# A nanobody against a Siphonobacter AIG2-like protein

The target is a gamma-glutamylcyclotransferase AIG2-like domain-containing protein from Siphonobacter, possibly just one domain of it.

Target sequence: MHYLFVYGTLRRTADHAMHQVLKNQAEWVADGSVPGKLYLVDWYPALISTTQHEERVQGEVYLLANPEKTFSELDPYEGYYPDDEAHSDYLRQQETVQLSDGSSVTAWVYVYNLPIIGLSQITSGDFMKR

Starting nanobody: QVQLQESGGGLVQPGGSLRLSCAASGRTFSNDPMSWFRQAPGKEREFVAVALSPGGSTFYADSVQGRFTVSRDDAKNTVYLQMNSLKPEDTAVYYCAIFPIGYSSGNRYYWGQGTQVTVSA

Predicted complex (target, then binder):
Amino acid sequence: MHYLFVYGTLRRTADHAMHQVLKNQAEWVADGSVPGKLYLVDWYPALISTTQHEERVQGEVYLLANPEKTFSELDPYEGYYPDDEAHSDYLRQQETVQLSDGSSVTAWVYVYNLPIIGLSQITSGDFMKR
Amino acid sequence: QVQLQESGGGLVQPGGSLRLSCAASGRTFSNDPMSWFRQAPGKEREFVAVALSPGGSTFYADSVQGRFTVSRDDAKNTVYLQMNSLKPEDTAVYYCAIFPIGYSSGNRYYWGQGTQVTVSA
């Protein structure tokens, strides 16, 4: 099974056309959070993972019906290049997501791979409350 | 300066057809998702259709599935919306939107000015 955690423009409330990839090829599972810090890059978020469980980034978990197809469509959008990670904007990696019901799942997450110097932190950890 | 210009709107009877076009200028969007949204008076803007890439997936709002077709001509930097079997509830201002991929593009929506579609008996 392949889960995807989204915390920015791919969330169902973000009013972004790319959410349609998830709407049509995935099933919403739950709201959840991951350990990390959230930064604002112009108009979109950047997640930096942390080991500090107290710092949380809020998002949504989807179960992917066809992970290979869905990642082939999302990876270019996120600027993730599996054969050239050094030049990728985001990296796709696995994180433990704490779901709203208290359970956990391992999910894929797009994590920011560019410098964060000069970016403002979204201190709420929630892109929708910035 | 990026500009999106919609055309092809108008007045049409129920059951009729229209073809909308959106020409982009100022930069090339050949790999960026190209989409259509609409807004009826007094309602929130809603998603209509998206073409992710040349030859890639297309997705539609439930309300237009099977009646509308999105397509793109990347040589002309243009996205189209073929609207068939039009209904009065399709009446709205239709907007073209392009969502550049990757960080280097600035990752912002570009929006057209809109074109009015009116479906009335």
């Amino acid at each position: 099974m392949h889960y995807l955690f989204v915390y920015g423009t791919l969330r169902r409330t973000a009013d972004h056309a790319m959410h349609q990839v998830l709407k049509n090829q995935a099933e919403w599972v739950a709201d959840g959070s991951v350990p990390g810090k959230l930064y604002l890059v112009d108009w979109y978020p950047a997640l930096i993972s942390t080991t500090q469980h107290e710092e949380r980034v809020q998002g949504e978990v989807y179960l992917l019906a066809n992970p290979e197809k869905t990642f082939s469509e999302l990876d270019p959008y996120e600027g993730y290049y599996p054969d050239d990670e050094a030049h990728s904007d985001y990296l796709r990696q696995q994180e433990t997501v704490q779901l709203s019901d208290g359970s956990s799942v391992t999910a894929w997450v797009y994590v920011y791979n560019l410098p964060i110097i000069g970016l403002s932190q979204i201190t709420s950890g929630d892109f929708m409350k910035r | 300066q990026v500009q999106l210009q919609e055309s092809g709107g108008g007045l049409v009877q129920p059951g009729g057809s229209l073809r909308l076009s959106c020409a982009a200028s100022g930069r090339t969007f050949s790999n960026d998702p190209m989409s259509w949204f609409r807004q009826a008076p007094g309602k929130e803007r809603e998603f209509v259709a998206v073409a992710l890439s040349p030859g890639g997936s297309t997705f539609y709002a439930d309300s237009v599935q099977g009646r509308f077709t999105v397509s793109r001509d990347d040589a002309k930097n243009t996205v189209y919306l073929q609207m068939n079997s039009l209904k009065p509830e399709d009446t709205a201002v239709y907007y073209c939107a392009i969502f550049p991929i990757g960080y280097s593009s600035g990752n912002r929506y570009y929006w057209g000015q809109g074109t009015q579609v009116t479906v009335s008996a």

The site spans two helical stretches of the target, around A17 and Y77, and nearby loops and strands bearing H16, W43, Y44 and D89. The nanobody meets it with its three binding loops, CDR1 to CDR3, and part of its framework. Numbering is sequential along each chain rather than by an antibody scheme.

All structures and binding outcomes here are computed predictions, with no experimental measurements behind them. Each candidate adds binder mutations to the baseline, the best design so far, which is initially the starting nanobody.

## CDR2 and the beginning of CDR3

After P54A and F99G, how well does the nanobody bind?

Result: Far less well, by prediction, with no reliable pose. Binder P54 has no steady contact to lose, whereas F99 rests against target H16 and A17. Removing that ring may leave a cavity, though the mutations are not tested separately.

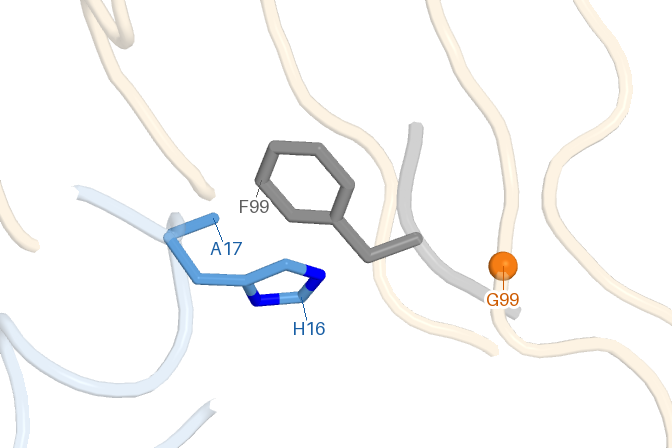
F99G beside target H16 and A17, with the old side chain gray, the new orange and target residues blue. In every panel, a dashed line is a polar contact in that particular model; the description keeps to bonds found in a majority of the models.

Does L52R with F59L weaken or strengthen the association?

Result: It is predicted to weaken it greatly, and no convincing complex forms. Binder L52 lies against target M18, V21 and E73, while F59 covers target Q20, V21, N24 and Q25. A charge beside greasy residues and a smaller cover over the helix could both be costly.

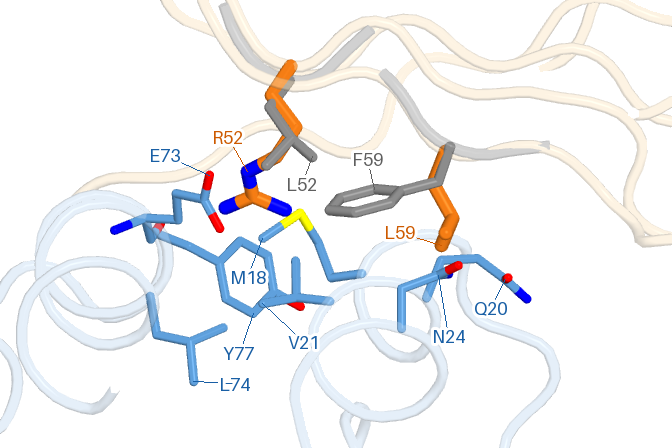
L52R and F59L laid onto the earlier pose, near target M18, Q20, V21, N24 and E73.

## CDR3 and its neighboring loops

Would the N107V, R108L variant bind more weakly or more strongly than the baseline?

Result: Neither; the predictions are roughly equal. Binder position 107 loses its backbone hydrogen bond to target W43, but L108 packs on that ring as arginine did, suggesting the charge is dispensable. Elsewhere, binder D62 gains a salt bridge to target K23, and binder Y103 a hydrogen bond to target E78.

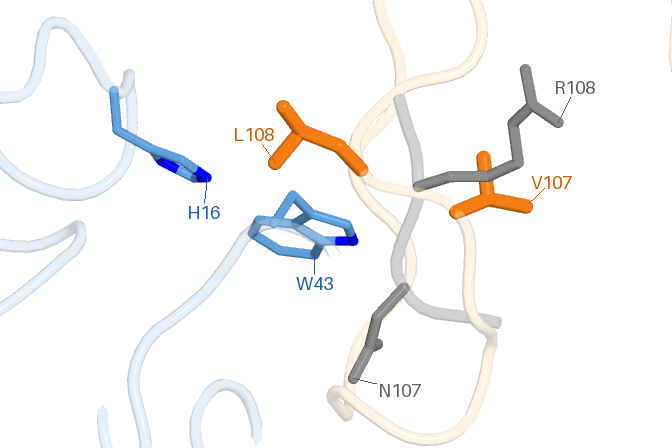
N107V and R108L near target H16 and W43, with the old binder laid onto the new pose.

Does the F99K, P100S, Y103L, N107S variant outperform the baseline?

Result: No, it underperforms in the model and adopts a different pose. Binder position 99 moves from target H16 and A17 to W43 and Y44. Position 103 trades target Y44 and D89 for a backbone hydrogen bond to Y81, while S100 and S107 make no steady contact. Lysine may suit the old phenylalanine site poorly.

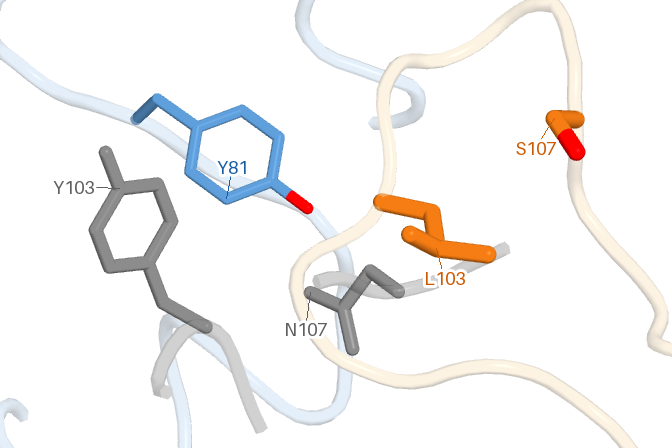
Y103L and N107S with target Y81, the old binder laid onto the new pose.

Could L52S, F99Y, I101P and Y109G give a tighter hold?

Result: No, the predicted hold is far looser, with no dependable pose. Besides altering binder L52 and F99, this replaces I101, which packs on target P76 and Y77, and strips away Y109, which hydrogen-bonds to the backbone of target D15 and H16. Too much changes to single out a cause.

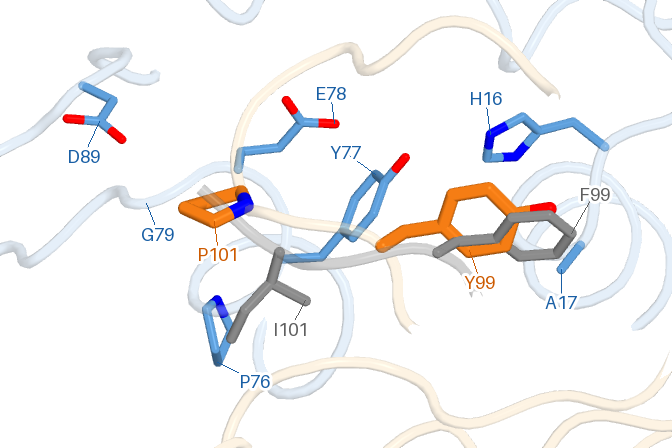
I101P and F99Y near target H16, A17, P76 and Y77.

What do S57L, F59N, I101R and G106K do to binding?

Result: They sharply weaken predicted binding, leaving the pose uncertain. Leucine cannot reproduce binder S57's hydrogen bond to target E73, and asparagine lacks F59's broad face. Two positive charges also enter CDR3, near target P76 and W43. Any of these could contribute.

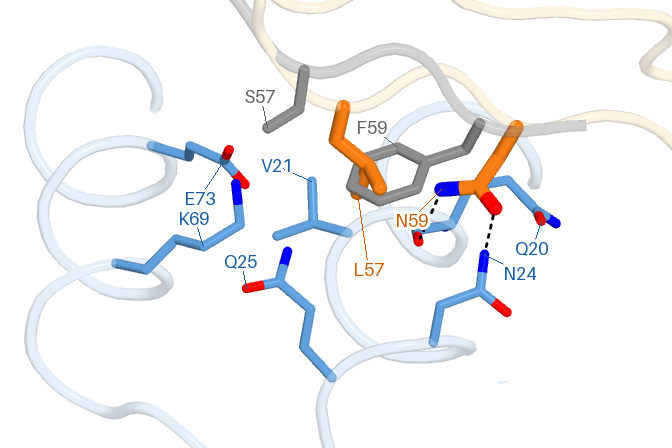
F59N and S57L near target Q20, V21, N24, Q25 and E73.

After S35I and Y109T, how well does the nanobody bind?

Result: Much less well, the model predicts, and it finds no trustworthy pose. Binder S35 only grazes target A17, so isoleucine may crowd the spot. Threonine keeps a hydroxyl at binder position 109 but probably lacks the reach to replace tyrosine at target D15 and H16.

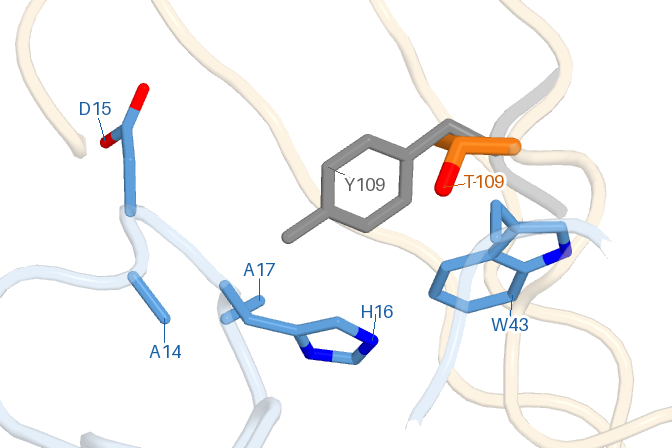
Y109T laid onto the earlier pose, near target D15, H16 and A17.

Does P33N with Y103F weaken or strengthen the association?

Result: Neither, as computed. Binder N33 touches target M18 as proline did. F103 keeps the links to target Y44 and D89 and spreads onto W43, Y77, E78 and Y90, while binder L52 loses target V21. The wider contact brings no net gain, and the baseline is still the starting nanobody.

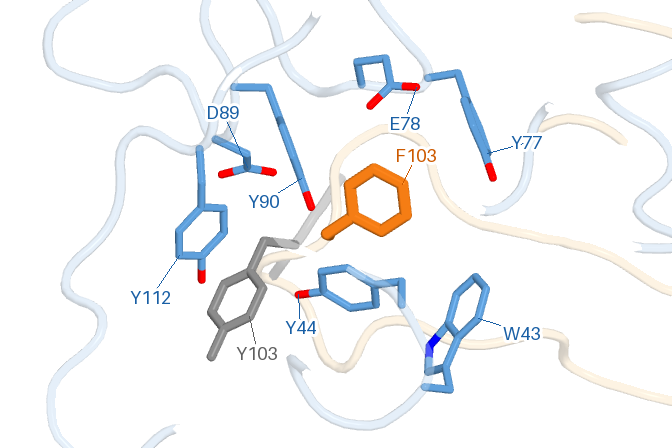
Y103F among target W43, Y44, Y77, E78, D89 and Y90.

## The face toward target W43, Y44 and D89

Would the N107S, R108Y variant bind more weakly or more strongly?

Result: More strongly, by prediction, so it becomes the baseline. Binder S107 keeps the backbone hydrogen bond to target W43, and Y108 takes over arginine's packing there, perhaps benefiting from ring against ring. Binder D62 pairs with target K23, but it also does so in both candidates that tied, so that alone cannot explain the gain.

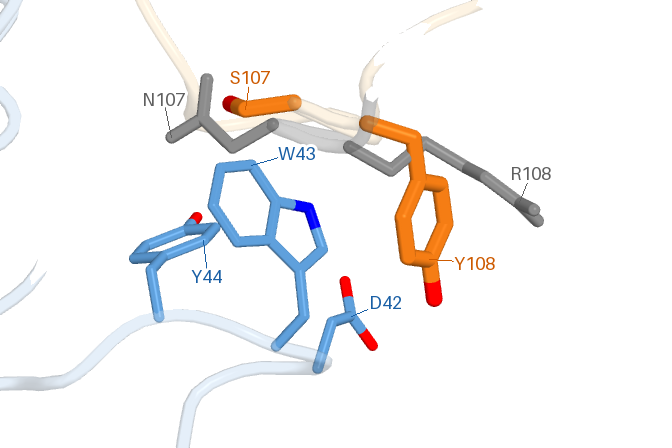
R108Y and N107S beside target D42, W43 and Y44.

Does the P54A, F99I, I101R, Y103R variant outperform the baseline?

Result: Yes, it is predicted to, and all four mutations carry forward. Binder A54 makes no steady contact. I99 retains the baseline's packing on target H16, M18 and Y77 but loses A17, and R101 keeps target P76 but loses Y77. R103 gives up aromatic packing to lie against target D89, with backbone hydrogen bonds to it and Y44. Arginines plausibly suit this acidic neighborhood, although I101R also appears in an earlier unsuccessful combination.

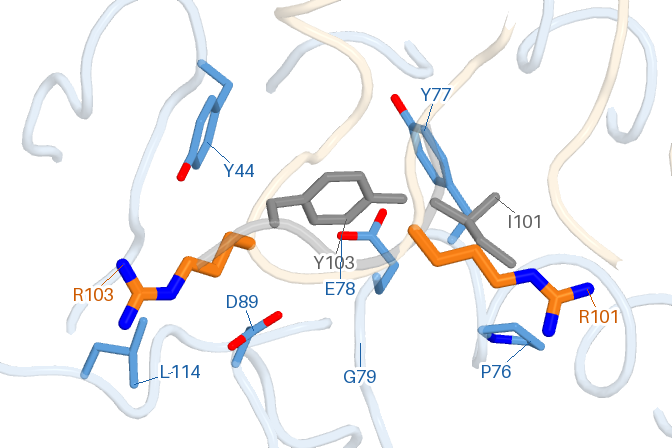
Y103R and I101R near target Y44, P76, Y77, E78 and D89.

Could G102I and Y108P give a tighter hold?

Result: Yes, the modelled hold is tighter, making this the baseline. Binder G102's backbone hydrogen bonds to target P76 and Y77 give way to isoleucine packing on Y44 and E78. P108 stays against target W43 and may stiffen the loop. Binder R101 gains a hydrogen bond to target Y81, S105 a backbone bond to target W43, and Y109 contact with target A17. Binder R103 loses its backbone bond to target D89 but now forms a salt bridge with it.

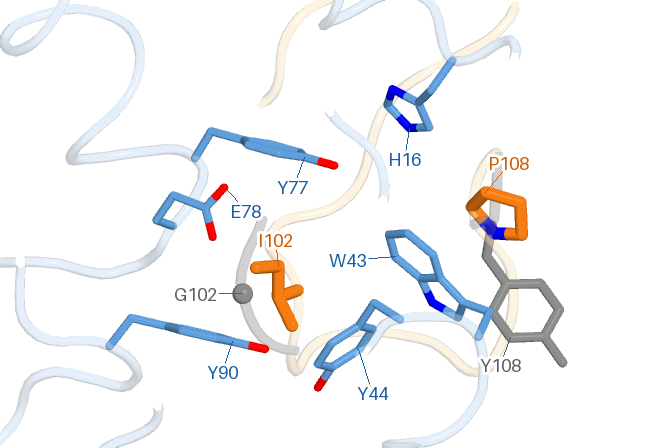
G102I and Y108P near target W43, Y44 and E78, with the old binder laid onto the new pose.

What do R101V and R103S do to binding?

Result: They greatly weaken predicted binding. Binder V101 merely brushes target P76, losing Y81. S103 gives up the salt bridge to target D89 and the packing on L114. These short, neutral side chains apparently cannot replace the arginines' reach and charge.

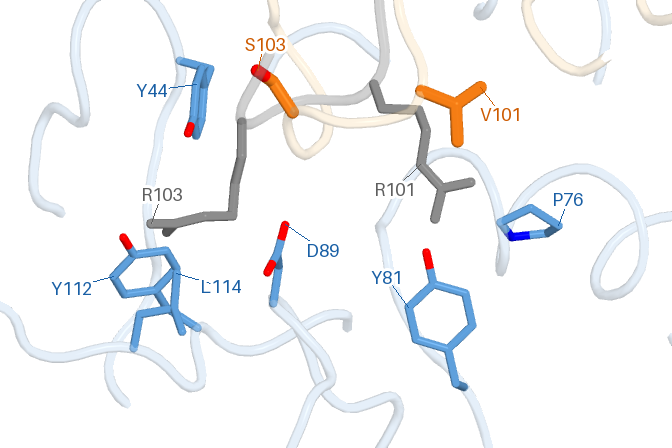
R103S and R101V near target P76, Y81, D89 and L114.

After S105H, G106M, S107L and P108V, how well does the nanobody bind?

Result: Far less well than the baseline, by prediction. Binder H105 finds target Y44 and L107 finds target D42 and W43, but position 105's backbone bond to W43 disappears. M106 and V108 make no steady contact, and binder Y109 leaves target A17. The added bulk may reshape the loop unfavorably.

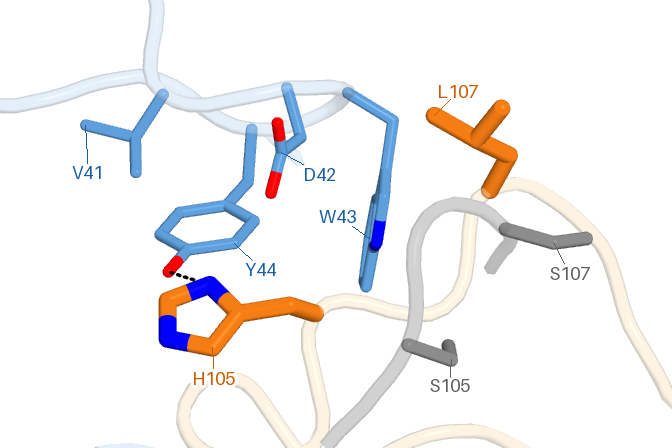
S105H and S107L beside target D42, W43 and Y44.

## CDR3 and the target's helices

Does I102G with Y109R weaken or strengthen the association?

Result: It weakens it greatly in the model, and the pose shifts. Binder G102 recovers a backbone bond to target Y77 but loses Y44 and E78. R109 abandons target H16 and A17 for W43. Binder R101 and S105 also lose their hydrogen bonds, suggesting that the loop's contacts depend on one another.

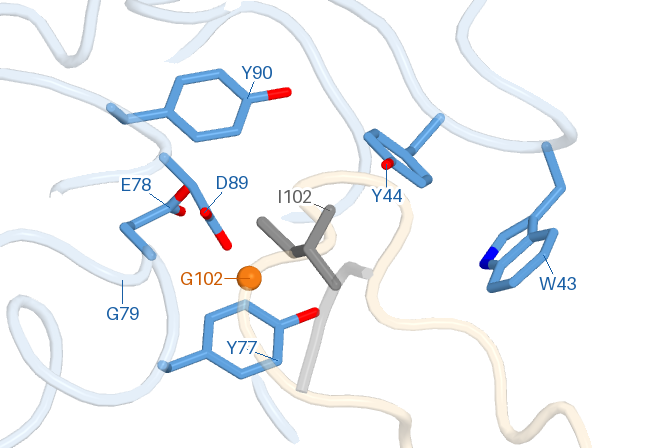
I102G near target Y44, Y77 and E78.

Would the S57H, I99M, G106I, S107E variant bind more weakly or more strongly?

Result: Much more weakly, as predicted, with no credible pose. It replaces binder S57, the partner of target E73, and I99, which sits against target H16, M18 and Y77. It also adds bulk and negative charge near target D42 and W43, where crowding or repulsion is possible.

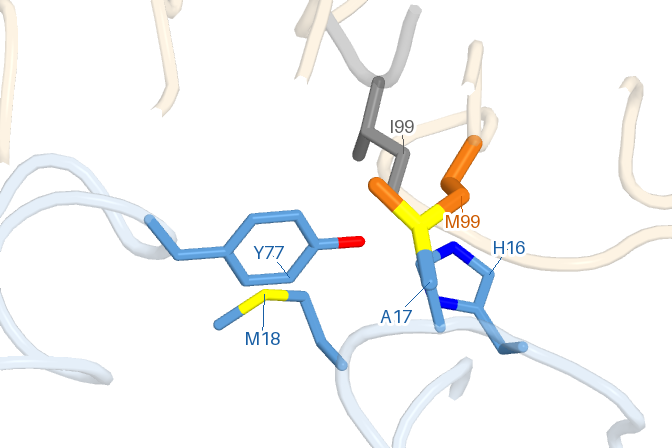
I99M among target H16, A17, M18 and Y77.

Does the I102T, Y109F variant outperform the baseline?

Result: No, it is predicted to fall far short. Binder T102, smaller and more polar, loses target Y44 and E78. F109 keeps target H16 but loses A17, lacking a hydroxyl to bond with its backbone. Binder S105's bond to target W43 goes too. Two modest chemical changes thus accompany a large loss.

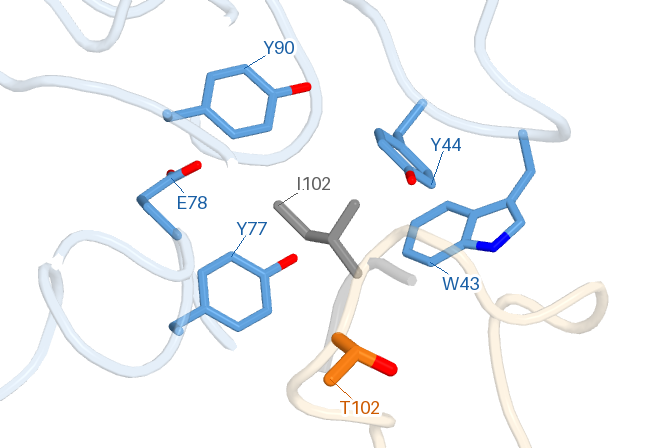
I102T near target W43, Y44 and E78.

Could P33Q and R101L give a tighter hold?

Result: No, the computed hold is far looser, with no settled pose. Binder P33 packs on target M18, and leucine cannot supply R101's hydrogen bond to target Y81. Since asparagine was tolerated at position 33 in an earlier background, losing arginine is the likelier cause, though this is not isolated.

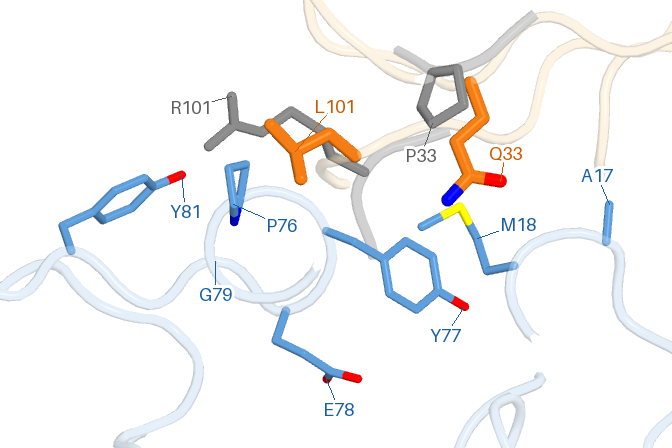
R101L and P33Q laid onto the earlier pose, near target M18, P76 and Y81.

What do L52I, P100N, I102L and S107A do to binding?

Result: They weaken predicted binding substantially. Binder I52 keeps target M18 and E73 and adds V21, and binder S57 gains hydrogen bonds. However, N100 and L102 have no steady contact, A107 only skims target W43, and binder S105 loses its bond there. Position 102 may need isoleucine's particular shape as well as its greasiness.

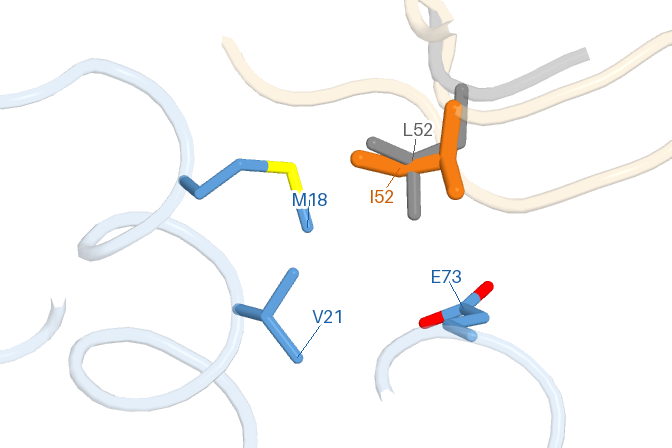
L52I beside target M18, V21 and E73.

## What the predictions favor

The best design is the baseline reached with G102I and Y108P. It differs from the start by P54A, F99I, I101R, G102I, Y103R, N107S and R108P, and is predicted to bind far better, with a confidently modelled interface.

Final nanobody: QVQLQESGGGLVQPGGSLRLSCAASGRTFSNDPMSWFRQAPGKEREFVAVALSAGGSTFYADSVQGRFTVSRDDAKNTVYLQMNSLKPEDTAVYYCAIIPRIRSSGSPYYWGQGTQVTVSA

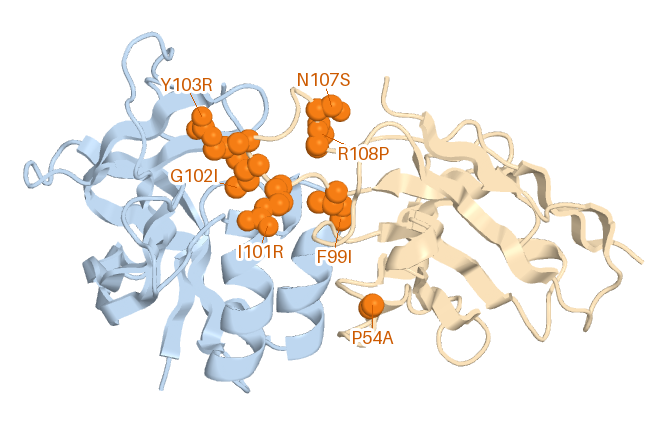
The final complex, with the target pale blue, the binder pale orange and side chains that differ from the start as orange spheres.

The predictions favor nonpolar cover over the target's helix from A17 to Q25, supplied by binder F47, L52 and F59, with a small hydrogen-bonding S57 at target E73. In CDR3, they favor isoleucine at 99 against target H16, M18 and Y77, and at 102 against target Y44 and E78. Long, positive arginines at binder 101 and 103 reach target Y81 and D89. A compact stretch from binder S105 to P108 meets target W43, and binder Y109 offers both a ring and a hydroxyl to target H16 and A17.

The predictions disfavor shortening those arginines, crowding binder positions 105 and 106, or replacing F59, I102 or Y109, even with close relatives. Because every candidate combines mutations, these preferences are inferences about residues working together.